Designing a minibinder against a bacterial STAS/SEC14 domain-containing protein

The binder covered a largely helical face of its target, a bacterial STAS/SEC14 domain-containing protein. Methionines, alanines and aromatic residues made much of this surface hydrophobic, with loops and charged side chains around it. All structures and binding effects described here were computed, not observed in experiments.

Target sequence: MFTVVKEQGPNVIVEAEGMIHSSDYDVLTPTLEGVVKEHGHANLMIIAEGLKGETPRAMTKDAEFGFGVYKDVKKFALVSDETWLRVAVHMMSPFTGTEEKVFGLDERADAEAWLTA

Starting binder, 65 residues: GPPPPDEPPEEEQSREFLRALGRMYRRELRKAIRRGSIKAILYAIAYYLLQLALHPFLQARARAQ

The two are predicted to dock like this:
């Protein structure tokens, strides 16, 4: 489940918990599209505590997101202690135009400061 | 949140995902080649491969729970 916990200017902070379903992207994607339309870009933070994964149909939406609106994301912060998420971000980081950074769950304030700088 | 009540079986969802991913990848790769953007080509390839690797990993992780 995705929950938008803060939207301020181009900055969007989202909590990800449990299993992600395709319907969760029906909230996230329009939110970012709206921010990009208003501000010309977006900055995204995902806080992932207790994230279990995503359904294959949600992975379809994830791929649409990654090939779509994510291209207008300038900064991306992952706040998580989950190794598989941290590894995925690190592996993709050299190939994206997005500035991506990984933070621990105890580093949320640092992540917000970095995202908004 | 809870799964939608009318969601198809996971195996069918997996086939839909792999098919859609392949279509998206080919479309994005063609666009990147037409623009002559090496970075866009590498992104499309890397993201495609990441999604292909994550799919079985997430399925295996879900079964272990």
């Amino acid at each position: 489940m995705f929950t938008v916990v803060k939207e301020q200017g181009p900055n969007v902070i989202v909590e990800a918990e449990g299993m992600i379903h395709s319907s969760d992207y029906d909230v996230l994607t329009p939110t970012l599209e709206g921010v990009v339309k208003e501000h010309g870009h977006a900055n995204l933070m995902i806080i992932a505590e207790g994230l279990k994964g995503e359904t294959p149909r949600a992975m379809t939406k994830d791929a649409e997101f990654g090939f779509g609106v994510y291209k207008d994301v300038k900064k991306f912060a992952l706040v998580s202690d989950e190794t598989w998420l941290r590894v995925a971000v690190h592996m993709m980081s050299p190939f994206t135009g997005t500035e991506e950074k990984v933070f621990g769950l105890d580093e949320r304030a640092d992540a917000e400061a970095w995202l908004t700088a | 949140g809870p799964p939608p009540p009318d969601e198809p079986p996971e195996e069918e969802q997996s086939r839909e995902f792999l098919r859609a991913l392949g279509r998206m990848y080919r479309r994005e790769l063609r666009k990147a080649i037409r623009r002559g953007s090496i970075k866009a080509i590498l992104y499309a390839i890397a993201y495609y491969l990441l999604q292909l690797a994550l799919h079985p990993f997430l399925q295996a992780r879900a079964r272990a729970q």

The binder began with a proline-rich loop that passed the target's H21. Its first helix ran from the target's P56 and R57 to F67, and its second covered the target's M59, W84, M92 and F95. Each round made an edit to the binder and compared the result with the baseline, the leading design at that point.

1. F57M was predicted to destabilize the complex. The binder's F57, in the second helix, lay against the target's W84, and methionine kept that contact. A flexible chain probably made a poorer partner for the flat tryptophan ring than phenylalanine had. The starting design remained the baseline.

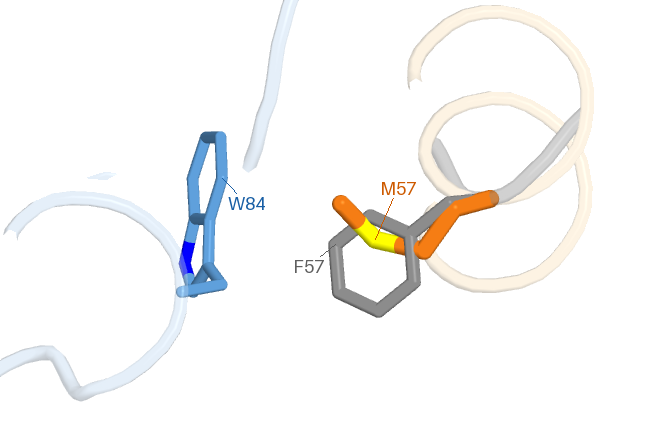
F57M beside the target's W84, with the old side chain in gray, the new one in orange and the target in blue. The close-ups each come from a single predicted structure, whose polar contacts are dashed; the discussion ignores those that don't recur across predictions.

2. L42I lowered the predicted affinity and was dropped. In the second helix, leucine only grazed the target's F95, whereas isoleucine rested against it. However, the binder's Y43 lost its own contact with F95, and its Y47 lost a hydrogen bond to the target's D62. The local gain may have come at the expense of better-placed neighbors.

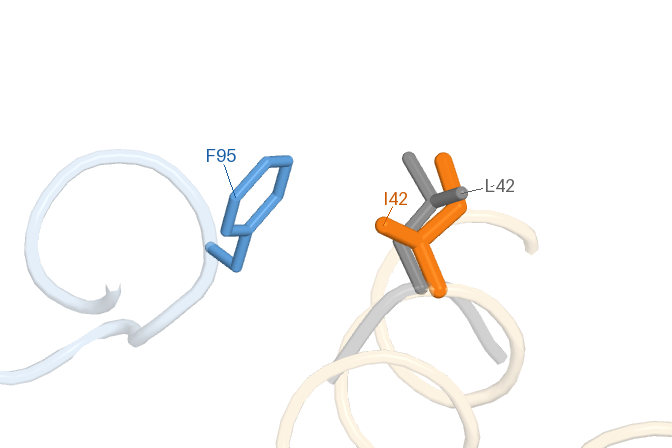
L42I and the target's F95.

3. With F17L, predicted affinity fell sharply. The phenylalanine had reached from the first helix across the target's P56, M59 and T60, and the variant could not be placed reliably on the target. Leucine is also hydrophobic, so the size or shape of the ring seemed to matter. F17 was retained.

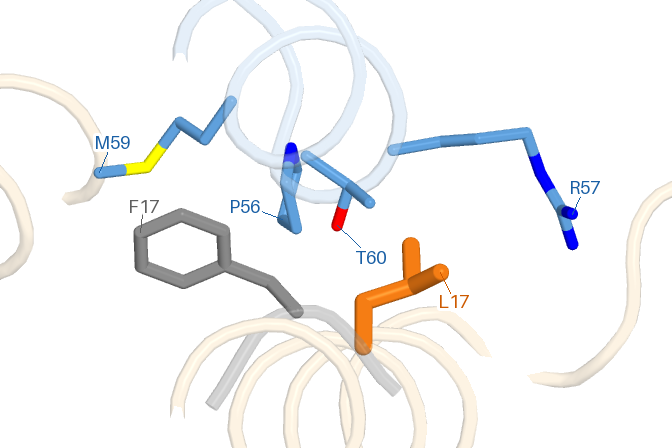
F17L with the target's P56, R57, M59 and T60.

4. E7M was predicted to destabilize the complex strongly and was discarded. The glutamate, in the N-terminal loop, only brushed the target's H21, T55 and R57, and methionine found no lasting partner. The binder's L58 gained contact with the target's E54, but its P3 left the target's H21 and its E10 left P56. These shifts suggested a change in how the loop lay, although they did not account for so large a penalty.

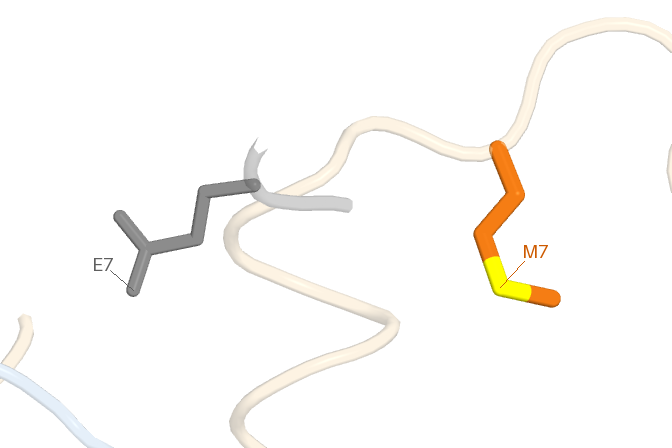
E7M, with the old binder overlaid on the new pose and no target residue near enough to draw.

5. M24E gave a much lower predicted affinity. From the first helix, methionine had covered the target's A63, E64 and F67; with glutamate, the binder's position became uncertain. A carboxylate here would be costly to bury and would sit near the like charge of E64, a plausible reason for the loss. The baseline kept M24.

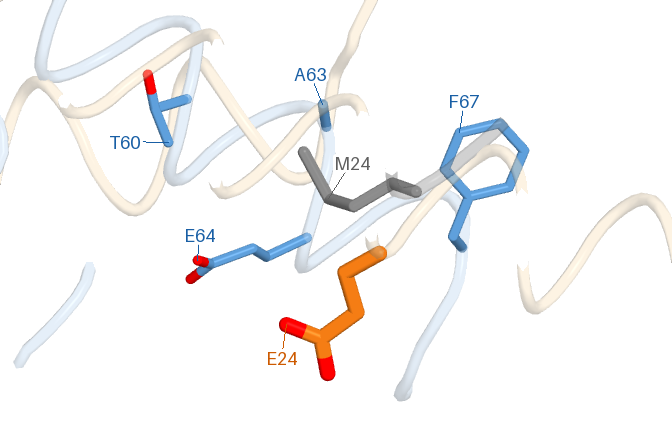
M24E overlaid on the earlier design's pose, with the target's T60, A63, E64 and F67.

6. Y47F was predicted to stabilize the complex and became the baseline. The tyrosine, in the second helix, had made hydrogen bonds to the target's D62, including its backbone, while its ring lay among A63, G66, F67 and M92. Phenylalanine kept the ring contacts and gave up the hydrogen bonds, and the binder's P3 also left the target's H21. A buried hydroxyl must shed its water, and these bonds may not have repaid that cost.

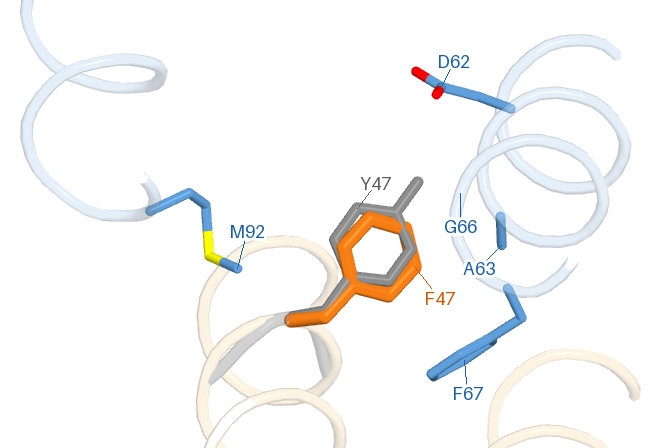
Y47F among the target's D62, A63, G66, F67 and M92.

7. Predicted affinity was far lower with E28R. The glutamate, in the first helix, had leaned on the target's F67 and formed a salt bridge with its K71. The arginine variant yielded no trustworthy placement, perhaps because it brought a positive charge toward that lysine. The Y47F design remained the baseline.

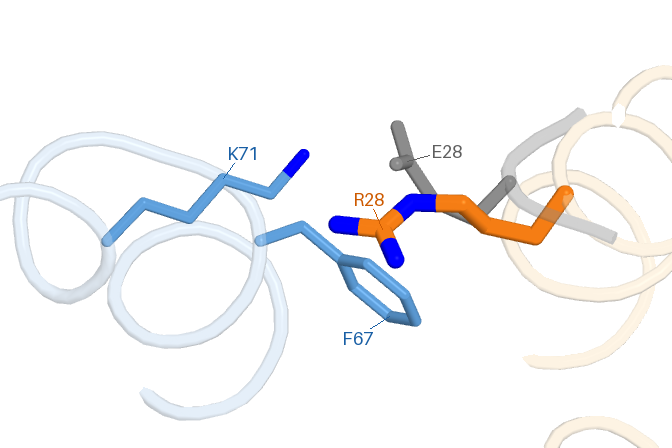
E28R near the target's F67 and K71.

8. Q13N was predicted to destabilize the complex severely. Glutamine in the first helix had contacted the target's P56 and R57 and made a hydrogen bond to the backbone of R57. With asparagine, the binding arrangement was left in doubt. The same amide on a chain one carbon shorter may have been unable to reach the backbone, and Q13 was kept.

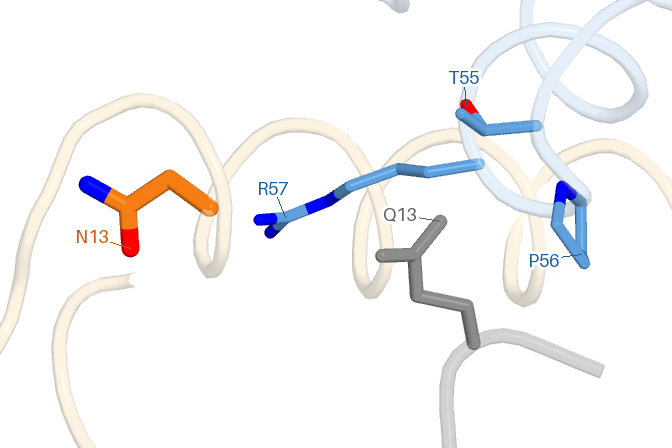
Q13N overlaid on the earlier design's pose, with the target's T55, P56 and R57.

9. Q51M raised the predicted affinity. Glutamine in the second helix had only skimmed the target's M59 and D62, whereas methionine settled against both and reached A63. The binder's Y43 lost contact with the target's F67, but a nonpolar chain of similar length apparently filled this space well enough to compensate. The baseline now carried Y47F+Q51M.

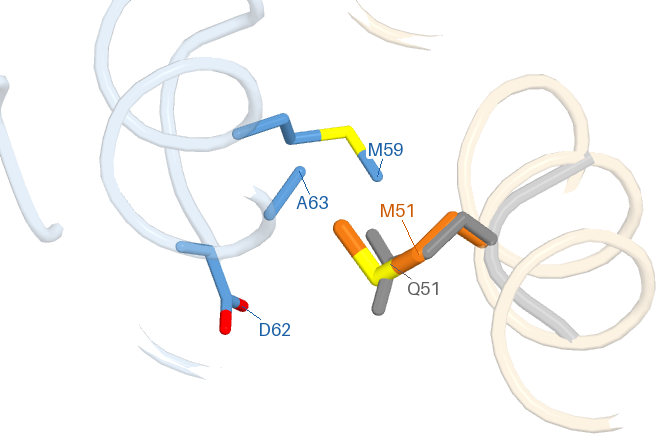
Q51M with the target's M59, D62 and A63.

10. F57L was predicted to destabilize the complex and was not adopted. Unlike phenylalanine, leucine made no consistent contact with the target's W84, and the binder's L50 also drew away from the target's A88. Together with round 1, this suggested that W84 favored an aromatic partner over a merely hydrophobic one.

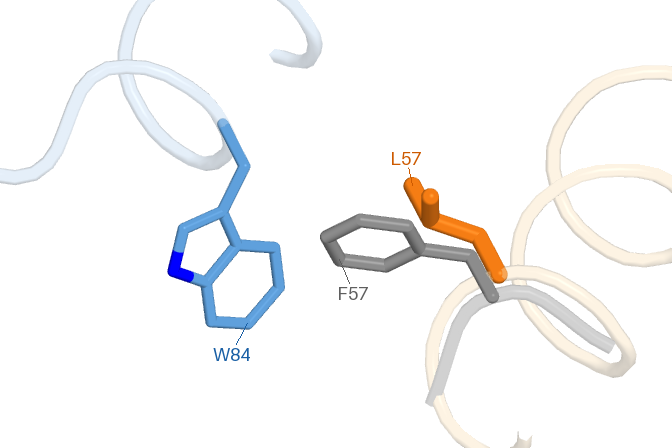
F57L and the target's W84.

11. F17M brought a large drop in predicted affinity and was set aside. As with leucine, no dependable model of the complex emerged once the ring over the target's P56, M59 and T60 was gone. Neither a branched nor a flexible chain had replaced it, pointing to a need for a broad, rigid surface.

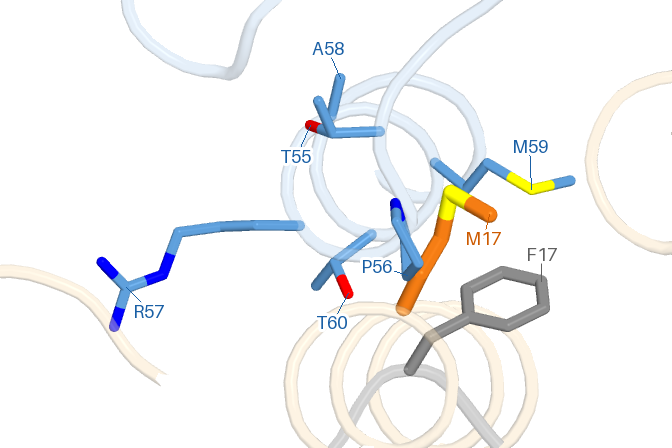
F17M overlaid on the earlier design's pose, with the target's T55, P56, R57, A58, M59 and T60.

12. Predicted affinity was higher with E10V, making Y47F+Q51M+E10V the baseline. At this position in the first helix, both glutamate and valine contacted the target's P56, and the small nonpolar side chain may have suited the proline ring better. The far end of the binder also shifted: L58 gained the target's E54 and Q65 gained its M19, while the binder's L54 and R61 left the target's W84, and R61 lost a salt bridge to the target's E82. The benefit therefore could not be assigned to the proline contact alone.

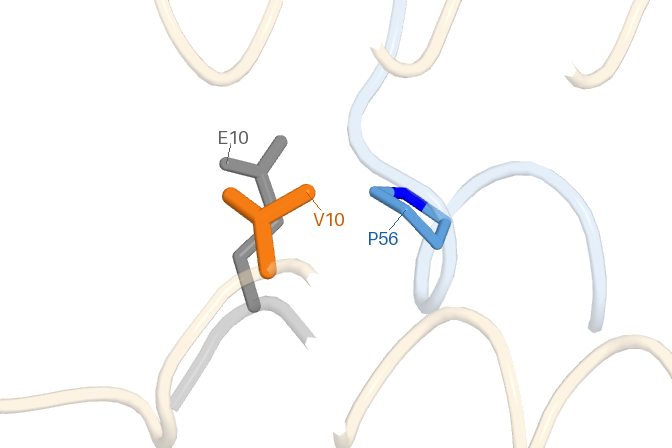
E10V against the target's P56.

13. L58K was predicted to destabilize the complex greatly. Leucine in the second helix had nestled among the target's G53, E54, M59 and W84, but lysine held none of them steadily, probably because its charge was unsuited to the partly hydrophobic site. Although the binder's L54 regained W84, its S14, L50 and Q65 lost the target's P56, A88 and M19, respectively. The baseline kept L58.

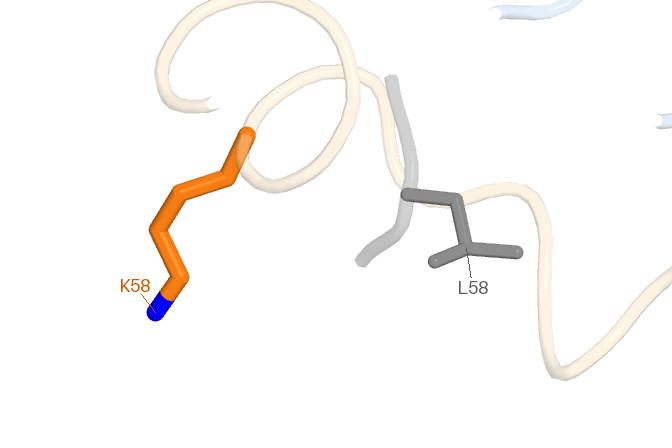
L58K, with the old binder overlaid on the new pose and no target residue within drawing distance.

14. S14D lowered the predicted affinity and was not carried forward. Aspartate, like serine, contacted the target's P56 from the first helix, but the binder's V10 lost that proline and its Q65 lost the target's M19. In exchange, the binder's L54 and R61 returned to the target's W84, and R61 made a hydrogen bond to the backbone of the target's L51. A charge beside the proline may have cost more than these contacts returned.

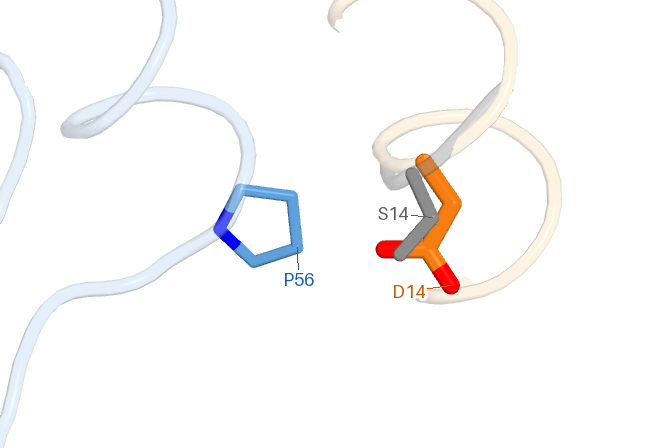
S14D beside the target's P56.

15. E28K was predicted to destabilize the complex markedly, so E28 stayed. As with arginine, the binder could not be positioned with any certainty. In this baseline, E28 contacted the target's F67 but no longer bridged to K71, so a broken salt bridge could not explain both results. Dislike of a positive charge in this neighborhood fitted them better.

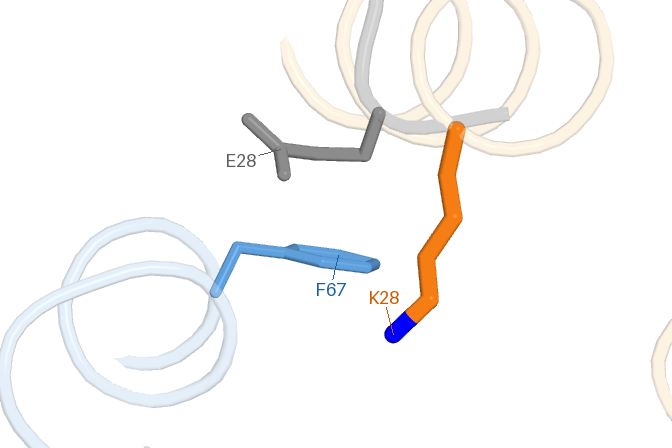
E28K and the target's F67.

16. With E7S, predicted affinity was again far below the baseline, and the edit was discarded. The loop glutamate had only fleeting contact with the target's H21 and T55, yet the serine variant had no well-defined placement. Both replacements at position 7 removed a negative charge, which may have mattered at longer range, but direct contacts did not explain the effect.

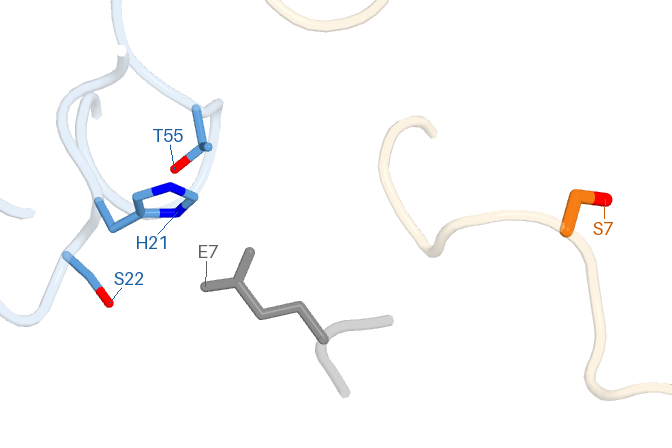
E7S overlaid on the earlier design's pose, with the target's H21, S22 and T55.

17. L21T left the predicted affinity essentially unchanged. Leucine in the first helix lay just within reach of the target's A63 and F67, and threonine made firmer contact with A63. The position appeared to be peripheral enough to accept either, and the baseline kept L21.

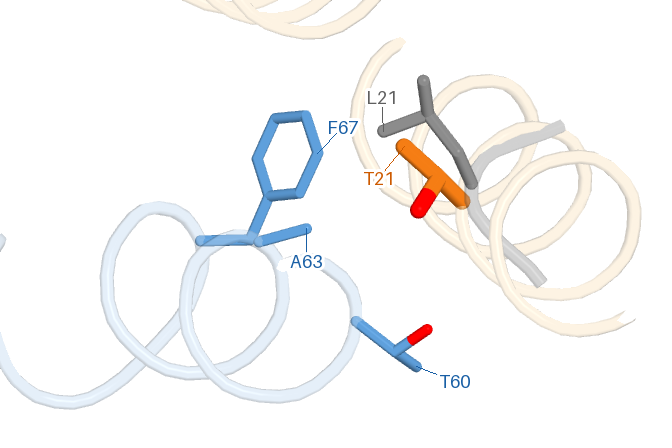
L21T near the target's T60, A63 and F67.

18. F57P gave a far lower predicted affinity and was rejected. Proline did not maintain the contact with the target's W84. Like methionine and leucine, it lacked an aromatic ring, and its inability to donate a backbone hydrogen bond may also have disturbed the second helix, which would fit the larger penalty.

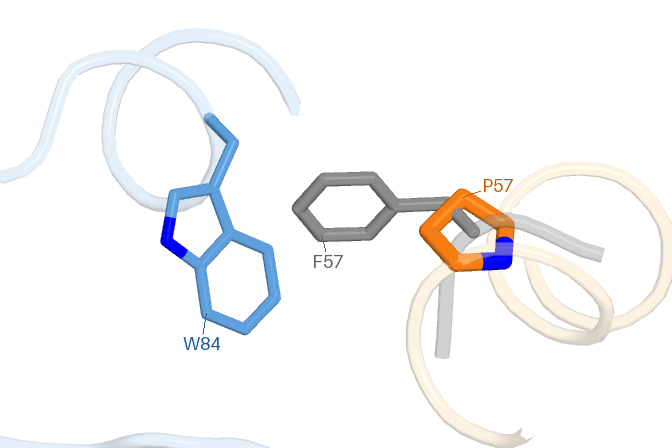
F57P and the target's W84.

The best design overall was Y47F+Q51M+E10V, from round 12. Its predicted affinity was far higher than that of the starting design, and its interface was modelled with confidence.

Final sequence: GPPPPDEPPVEEQSREFLRALGRMYRRELRKAIRRGSIKAILYAIAFYLLMLALHPFLQARARAQ

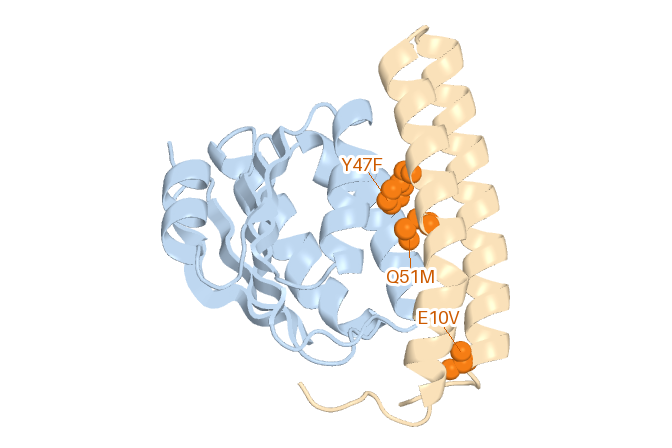
The final complex, with the target in pale blue, the binder in pale orange and the side chains changed from the start as orange spheres.

Against this target, the predictions favored a hydrophobic center supplied by both binder helices: an aromatic ring at position 17 over the target's P56, M59 and T60, methionine at 24 and phenylalanine at 47 around its A63 and F67, and methionine at 51 beside its M59. The target's W84 was best served by phenylalanine at binder position 57 and leucine at 58. The binder's Y43, A46 and L50 covered the patch around the target's M92, although they were never varied.

Around the target's P56 and R57, the predictions favored valine at binder position 10, serine at 14 and, at 13, a glutamine long enough to reach the backbone. They also favored keeping glutamate at 7 and 28, while position 21 accepted leucine or threonine. The changes they argued against were replacing the rings at 17 and 57, introducing charge at 14, 24 or 58, reversing it at 28, shortening the side chain at 13 and placing isoleucine at 42.